Side-chain substitutions in a minibinder against a MobA-like NTP transferase domain

A tryptophan lies on a strand of the MobA-like NTP transferase domain-containing protein from Priestia koreensis, followed closely by a phenylalanine and a pair of valines and flanked by polar loops. This surface was the target of an 85-residue minibinder. All structures described here were modelled, and all changes in binding are computed estimates that have not been checked by experiment.

The target sequence, which may be one domain of the protein, was: MRVVGLYLAAGNSTRLGKDKRFLPINNQPLASLAFVQALQSHLTELIVVVKSNDDLSWIPSIAYEKEYVHEWTFVVAKGGQSDSIKAGLRQAKQADAILIMLADQPFVTCQMINDRLTKWCCNPSLDYVATLYRSVLQPPIILSNKLFPKLFLLTGDQGARLILQSPVYKGSFIEESQLIDVDTLDDYNQLLDAMRQKGEREG

The starting binder sequence was: SDEGLTLEEKIEKLTIKFAEMFPRATKRHTNHLVSRVLVEYEEAKSVEEFLELAKEAAKDFLKRLGGRNEKLVEEFIEKLEKIAQ

Backbone model:
């Protein structure tokens, strides 16, 4: 089974005038955290979707070391989640499925990615495997190549969630307790508070 | 003699050939440059704007390899200009 990850990092995540991808978490850019986890997963390969003016400095040097990671590459997309998905799909040659990940979900782990891969591979009749967080189906999401024609029809800010709204597709999900996305400075502060509470419990 | 290629396919092929002139360029470097130039072609409002953006993309590509080569960049842009007109 050839499952290609799409790491969507081309979005306009500068709502507060700051590039959220660089907000520090343990001295690492926010966008680098889940990216490194995806590189350590059982994904066949990873396609990183970026904007044309991205200096790529959020990507840690370990990603370029062959002994740690499987194959990954870049694709440039214009704005909008639909354009990012389509750009990644055009690069994902002969994929049986894709796994969509968002750069603003720093708590996505290698194990979360692998659990979704296992569930999809064990249930090949499924059209998708999504993540359930706070009663909302969202990325990370695996989409079978049977859905690729529908993904090419997406426009503007539409994403994979539009597929999940249709009752004609057979889907499953895995529930997660922590999957904070970062949209605002308050979201970032809540993430830092959550990380501090985990450290206190462990100590 | 690629008379059956679309303009986008010609731009893609030319950009790949430019990247292949540099032994330090990996597939990752090439994919980044090619996809950037193609997006710029799609979004530019004029041939002049496209050529300016493609020139910056080529310069950034070489900077990531640790170098510069104004001559080869200009030759690449001249070839793009010929096929974009």
């Amino acid at each position: 089974m050839r499952v290609v990850g799409l790491y969507l990092a081309a979005g306009n995540s500068t709502r507060l005038g700051k590039d959220k991808r660089f907000l520090p978490i343990n001295n690492q850019p926010l966008a680098s955290l889940a990216f490194v986890q995806a590189l350590q997963s059982h994904l066949t390969e990873l396609i990183v979707v970026v904007k044309s003016n991205d200096d790529l400095s959020w990507i840690p040097s370990i990603a370029y070391e062959k002994e740690y990671v499987h194959e990954w590459t870049f694709v440039v997309a214009k704005g909008g989640q639909s354009d990012s998905i389509k750009a990644g799909l055009r690069q994902a040659k002969q994929a049986d499925a894709i796994l969509i990940m968002l750069a603003d979900q720093p708590f996505v782990t290698c194990q979360m990615i692998n659990d979704r891969l296992t569930k999809w591979c064990c249930n090949p009749s499924l059209d998708y495997v999504a993540t359930l967080y706070r009663s909302v189906l969202q990325p990370p999401i695996i989409l079978s190549n049977k859905l690729f024609p529908k993904l090419f029809l997406l426009t503007g800010d539409q994403g994979a969630r539009l597929i999940l709204q249709s009752p004609v597709y057979k889907g499953s999900f895995i529930e997660e307790s922590q999957l904070i996305d970062v949209d605002t400075l308050d979201d970032y502060n809540q993430l830092l508070d959550a990380m501090r509470q985990k450290g206190e419990r462990e100590g | 003699s690629d008379e059956g290629l679309t303009l986008e396919e010609k731009i893609e092929k030319l950009t790949i050939k430019f990247a292949e002139m540099f032994p330090r360029a990996t597939k990752r470097h090439t994919n980044h440059l090619v996809s950037r130039v193609l997006v710029e072609y799609e979004e530019a409002k004029s041939v002049e704007e496209f050529l300016e953006l493609a020139k910056e993309a080529a310069k950034d590509f070489l900077k990531r390899l640790g170098g510069r080569n104004e001559k080869l960049v200009e030759e690449f842009i001249e070839k793009l200009e010929k096929i974009a007109q």

The binder's second helix initially ran along the target strand from Trp72 to Val76 and on to the Lys78 loop, while binder Arg64, on the third helix, reached the loop around target Asp54. Each trial was made on the running best and compared with it.

The first trial, H32F/R36Y, altered the second helix, where binder His32 lay against target Leu56 and Phe74, and binder Arg36 touched target Ser52 and Val76 and hydrogen-bonded to the Ser52 backbone. Predicted affinity rose, and the pair was carried forward. Phe32 extended its reach to target Val50, Ser52 and Val76, while Tyr36 kept the arginine's packing without its hydrogen bond. Binder Glu40 also replaced Glu42 in a salt bridge with target Lys78. Fuller burial of the nonpolar patch probably helped, although the two substitutions cannot be credited separately.

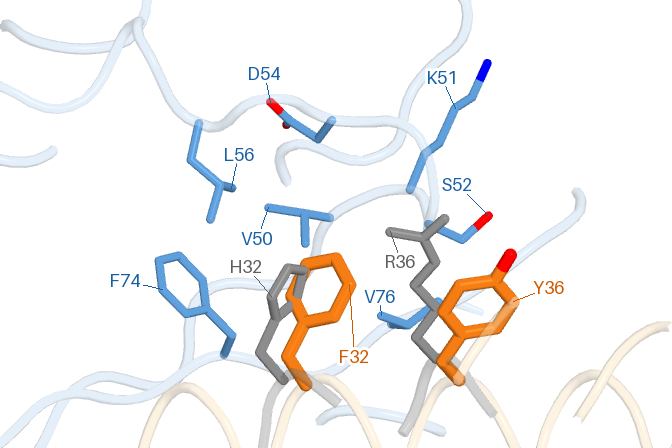
H32F/R36Y beside target Val50, Ser52, Leu56, Phe74 and Val76, with old side chains in gray, new ones in orange and target residues in blue. Only one of the repeated predictions is pictured each time, with dashes for its possible hydrogen bonds; a bond that most other predictions lack is treated as absent in the text.

R28K replaced an arginine near the start of the second helix that rested on target Trp72, Thr73 and Phe74 and hydrogen-bonded to the Trp72 backbone. Predicted affinity fell. Lysine preserved the charge and the hydrogen bond but traded Thr73 for target Tyr64. Arginine's flat guanidinium group may have suited this aromatic surface better than an amine.

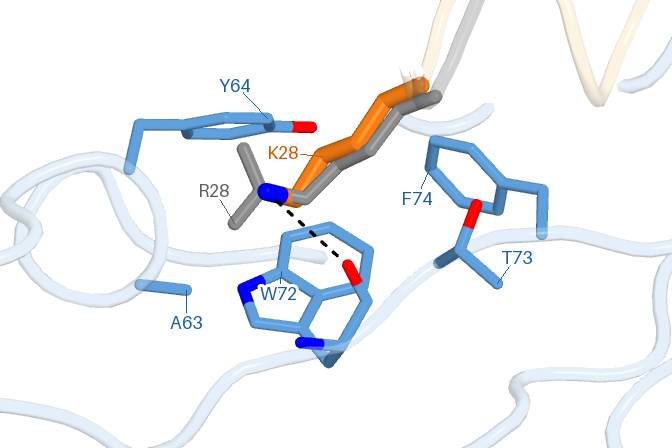
R28K with target Tyr64, Trp72, Thr73 and Phe74.

In S35W/R64Q, the binder gave up a serine that sat against target Val75 and Val76 and bonded to the Val76 backbone, and an arginine that now bonded to the backbone of target Ser52 and Asp54. The calculation strongly disfavored the variant. No reliable binding arrangement emerged. Tryptophan may have been too bulky where the helix approached the strand, but the glutamine could also have contributed.

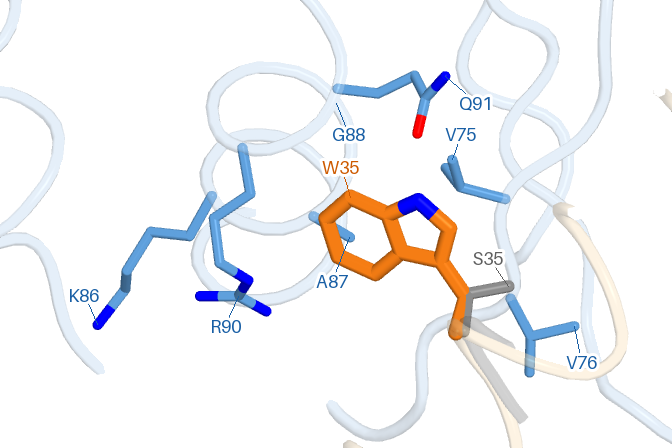
S35W near target Val75, Val76, Ala87 and Gln91, with the variant superimposed on the earlier design's pose.

Y36G removed the binder ring that covered target Ser52 and Val76. The result was expected to be a weaker binder. Glycine only grazed Val76, and new contacts from binder Val39 and Glu40 evidently did not compensate. Lost packing was the likely cause, perhaps compounded by glycine's poor helix propensity.

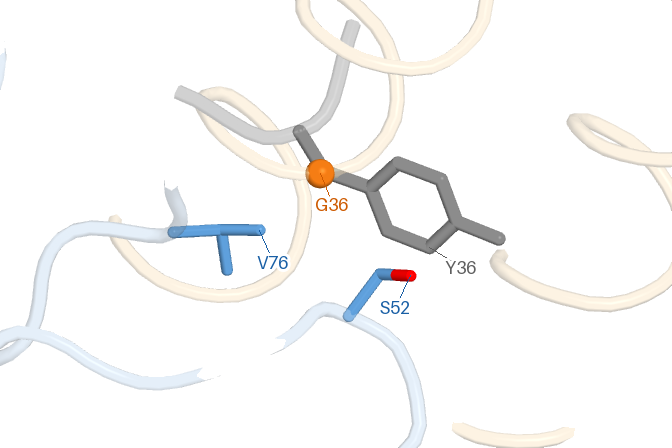
Y36G with target Ser52 and Val76.

F32W enlarged the binder side chain lodged among target Val50, Ser52, Leu56, Phe74 and Val76. Predicted affinity dropped sharply. Tryptophan retained only Phe74, suggesting that its fused rings could not enter a space that accommodated a six-membered ring.

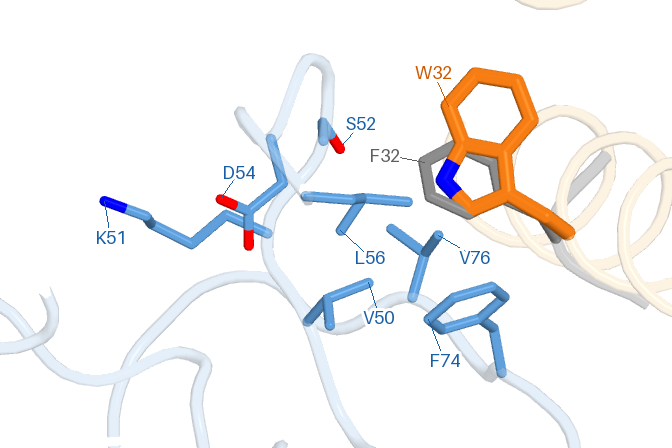
F32W among target Val50, Ser52, Leu56, Phe74 and Val76.

R28Q put a neutral amide in place of the binder arginine lying across target Trp72, Thr73 and Phe74. Predicted affinity was much lower. Glutamine kept the Trp72 backbone bond and packed against target Tyr64, Trp72 and Phe74, while binder Tyr36 lost target Val76. These contacts resembled those of lysine and did not readily explain the size of the loss.

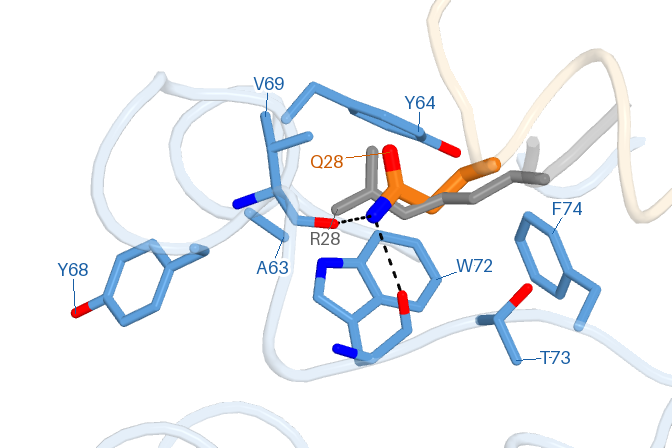
R28Q with target Tyr64, Trp72, Thr73 and Phe74.

E43Q/R64Y changed binder Glu43, which formed a salt bridge with target Lys78 but lay near the like-charged target Asp83, together with the arginine bonded to the target's Ser52 and Asp54 backbone. This combination was heavily disfavored by the calculation. Gln43 exchanged the salt bridge for a hydrogen bond to the Lys78 backbone. The new tyrosine bonded to Asp54 and touched target Leu56, but missed Ser52. Losing the charge pair or placing a rigid ring against the loop could each have been costly.

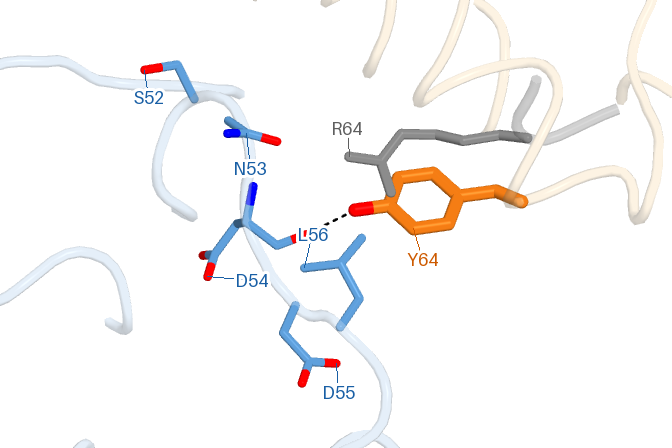
R64Y beside the target loop from Ser52 to Leu56.

R28Y/R64T replaced both the binder arginine on target Trp72, Thr73 and Phe74 and the one bonded to target Ser52 and Asp54. A lower affinity was predicted. Tyr28 met target Tyr64 and Trp72 without the backbone bond, and Thr64 made no lasting contact. A new salt bridge from binder Lys27 to target Glu71 apparently could not offset the hydrogen bonds lost at both sites.

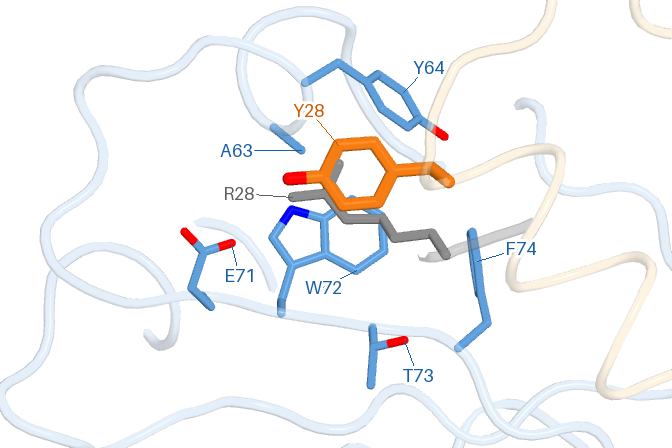
R28Y with target Tyr64, Glu71, Trp72 and Phe74.

R28T/N31A shortened binder Arg28, bonded to the target Trp72 backbone, and binder Asn31, bonded to target Thr73. Predicted affinity fell steeply. The model could not place the binder with confidence, plausibly because neighboring polar attachments to the strand had been removed together.

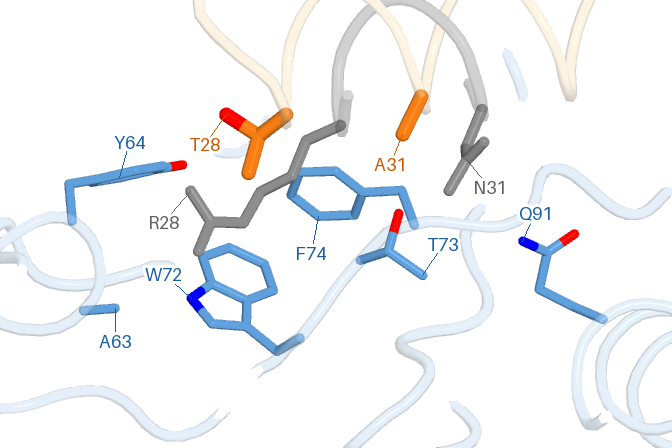
R28T/N31A with target Tyr64, Trp72, Thr73 and Phe74.

E43P/R64K involved the binder's Glu43 salt bridge to target Lys78 and its Arg64 bonds to target Ser52 and Asp54. The variant was expected to be a far weaker binder. Its position on the target was uncertain. Proline could have disrupted the second helix as well as removing the charge, so the effect of lysine itself remained unknown.

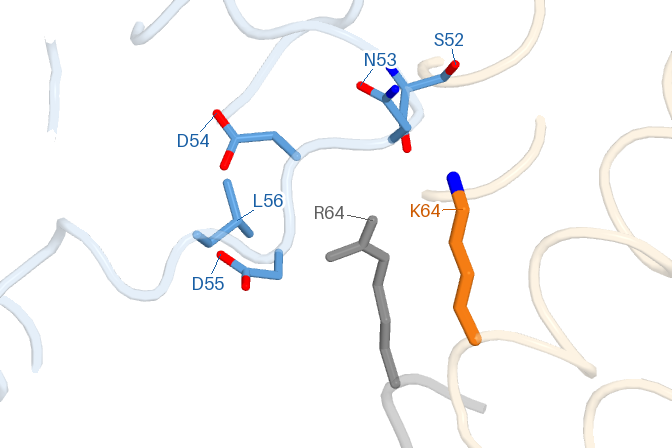
R64K near target Ser52, Asp54 and Leu56, with the variant overlaid on the earlier design's pose.

N31R/Y36L exchanged the binder asparagine bonded to target Thr73 and the tyrosine resting on target Ser52 and Val76. The calculation gave a much lower affinity. Arg31 merely brushed target Thr73, Phe74 and Gln91. Leu36 kept the tyrosine's partners, but binder Glu40 lost its salt bridge to target Lys78. The long arginine seemed poorly matched to a short-range hydrogen bond, although leucine may have shared the cost.

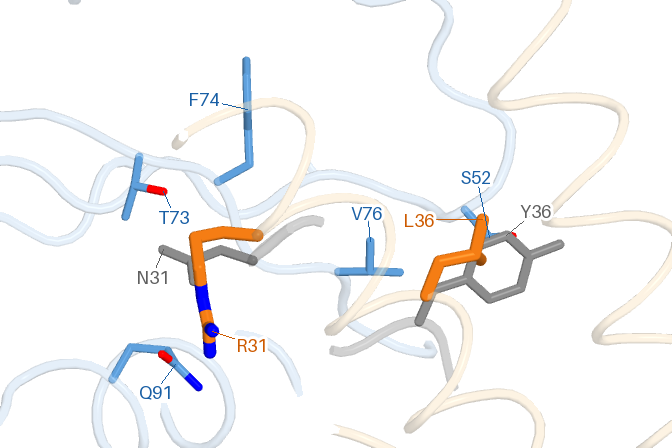
N31R/Y36L with target Ser52, Thr73, Phe74, Val76 and Gln91.

R28E/E40S reversed the binder's charge beside target Trp72 and removed a glutamate paired with target Lys78. Predicted affinity declined greatly. No dependable complex was obtained. Glutamate cannot ordinarily donate a hydrogen bond to a backbone carbonyl, and serine cannot form a salt bridge, so both ends of the helix may have loosened.

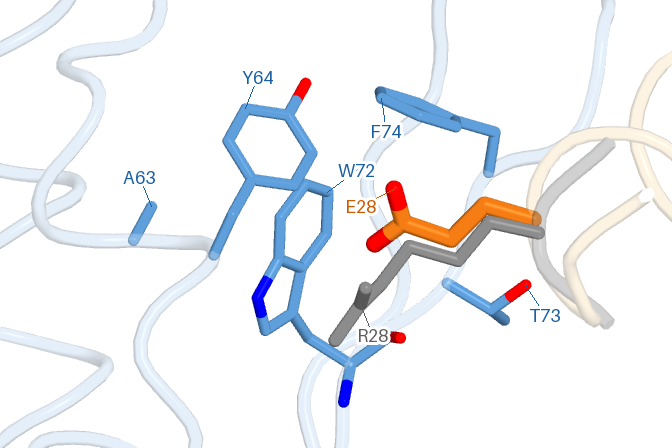
R28E near target Tyr64, Trp72 and Phe74, with the variant placed on the earlier design's pose.

R28V introduced a small nonpolar residue where the binder arginine had spanned target Trp72 to Phe74. It was strongly disfavored by the calculation. The binder again lacked a well-defined placement, here after a single substitution. Valine probably had neither the reach nor the hydrogen-bond donor that the site called for.

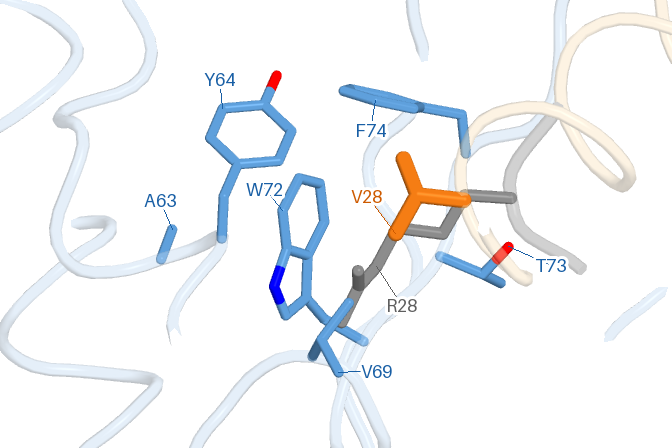
R28V with target Tyr64, Trp72, Thr73 and Phe74.

Y36L/E43Q combined changes to the binder tyrosine on target Ser52 and Val76 and the glutamate paired with target Lys78. Predicted affinity was lower. Leucine retained the packing partners and glutamine still touched Lys78, but binder Glu42 took over the salt bridging from Glu40 and Glu43. Weaker charge pairing or the loss of the broad ring might have accounted for the decline.

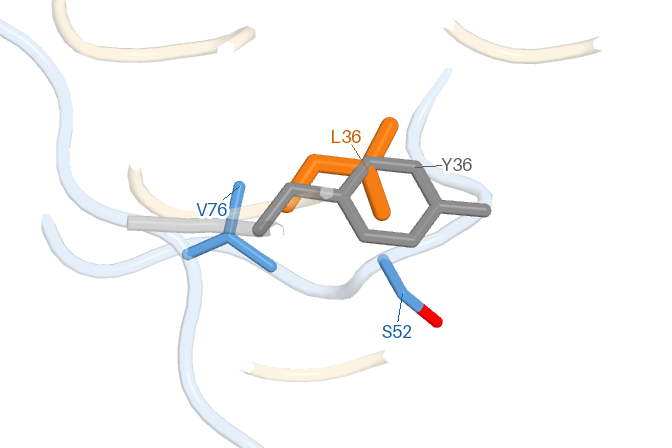
Y36L with target Ser52 and Val76.

F32Y added a hydroxyl to the binder ring seated among target Val50, Ser52, Leu56, Phe74 and Val76. The calculation favored it, and it became the running best. Tyrosine kept the nonpolar contacts and hydrogen-bonded to the backbone of target Lys51, Asn53 and Asp54. The ring apparently filled the hydrophobic space while its hydroxyl satisfied the polar loop at the rim.

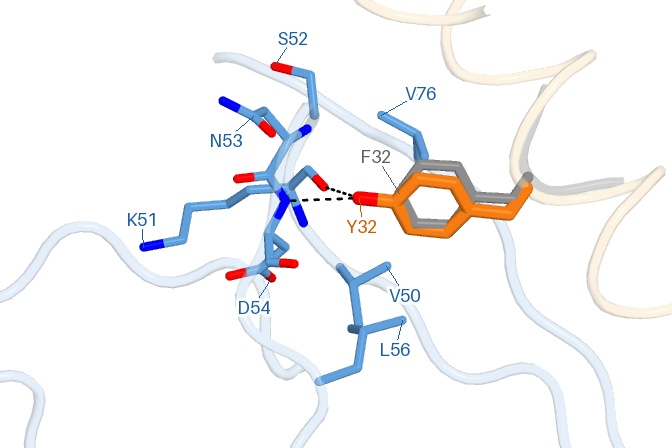
F32Y among target Val50, Lys51, Asn53, Asp54, Leu56 and Val76.

N69D/A84V altered a binder loop and the fourth helix, at positions with no persistent target contact. Predicted affinity was essentially unchanged, and the pair was not retained. The new residues also stayed clear of the target, which probably explained their lack of effect.

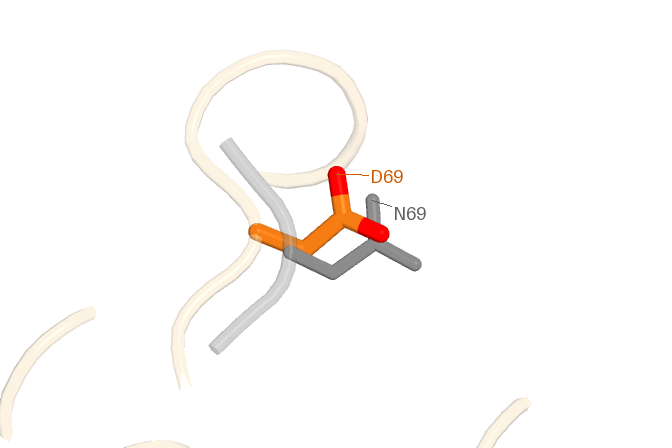
N69D, with no target residue near enough to be shown.

R64N shortened the binder arginine that, in the Tyr32 design, bonded to the target Asp54 backbone and lay against target Leu56. Predicted affinity fell markedly. Asparagine made no sustained contact, and binder Tyr32 lost its bond to target Lys51. In this arrangement the shorter side chain seemed unable to reach the loop.

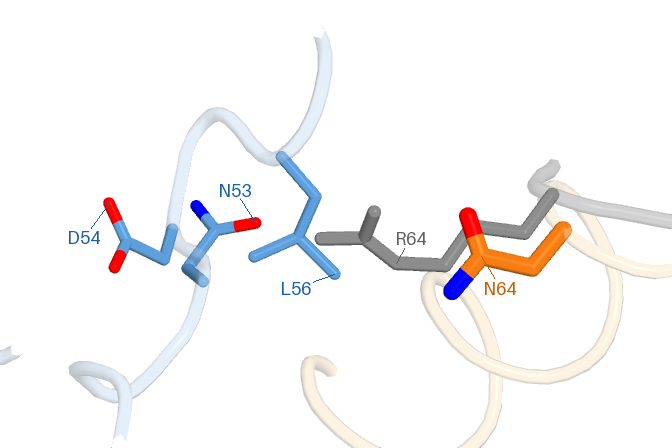
R64N with target Asn53, Asp54 and Leu56.

R28Q/R64N replaced the binder arginine on target Trp72, Thr73 and Phe74 along with the one on target Asp54 and Leu56. Predicted affinity rose, and both substitutions were kept, even though each had been strongly disfavored alone. Gln28 made the same contacts as in its earlier trial, but Asn64 now bonded to the backbone of Asp54 and Leu56 and packed against Leu56. Binder Thr26 and His29 joined Gln28 on target Tyr64, and binder Tyr36 bonded to the target Asn53 backbone, while binder Tyr32 gave up its bonds to Lys51 and Asn53. Shortening both arginines may have let the binder settle into a different fit. R28Q alone had been tried only with Phe32, however, so Tyr32 may also have mattered.

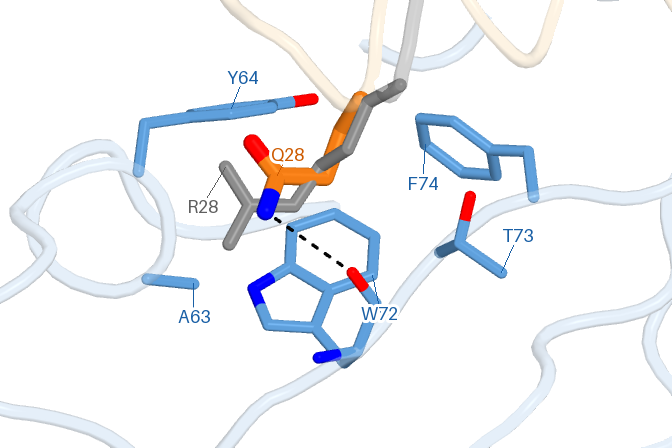
R28Q in the R28Q/R64N variant, with target Tyr64, Trp72, Thr73 and Phe74.

This design, carrying R28Q/H32Y/R36Y/R64N relative to the start, was the best overall. Its interface was modelled with confidence, and its predicted affinity was far higher than that of the starting binder.

Its sequence was: SDEGLTLEEKIEKLTIKFAEMFPRATKQHTNYLVSYVLVEYEEAKSVEEFLELAKEAAKDFLKNLGGRNEKLVEEFIEKLEKIAQ

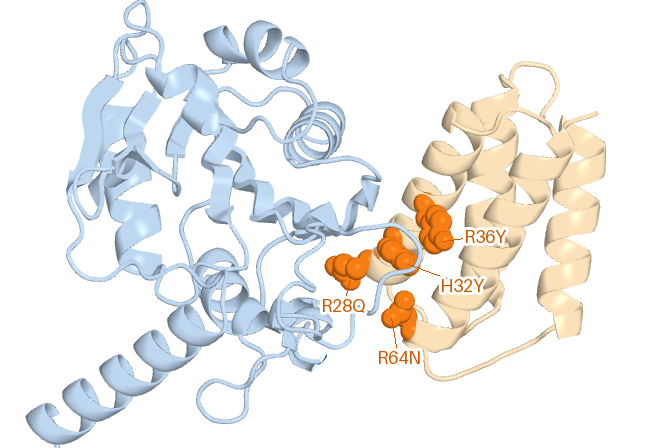
The final complex, with the target in pale blue, the binder in pale orange and side chains that differ from the start as orange spheres.

Taken together, the predictions favored a helix laid along the target strand, with a six-membered aromatic ring at binder position 32 against target Val50, Leu56, Phe74 and Val76. Tyrosine, which also reached the loop backbone, was preferred there, and tryptophan was disfavored. Binder position 36 was best served by tyrosine over target Ser52 and Val76, with glycine and the leucine-containing variants faring worse. The favored designs all kept binder Asn31 bonded to target Thr73, a small Ser35 bonded to the target Val76 backbone, and Glu40 and Glu43 facing target Lys78, though these residues were changed only in combinations.

Binder position 28 called for a fairly long hydrogen-bond donor that could reach the target Trp72 backbone, and position 64 for a side chain able to bond to the backbone around target Asp54. Arginines served at both, and the Gln28 and Asn64 pair was predicted to do better alongside Tyr32. The calculations argued against shortening either arginine on its own, against small branched or acidic residues at position 28, and against variants that put bulk at position 35 or proline in the contacting helix.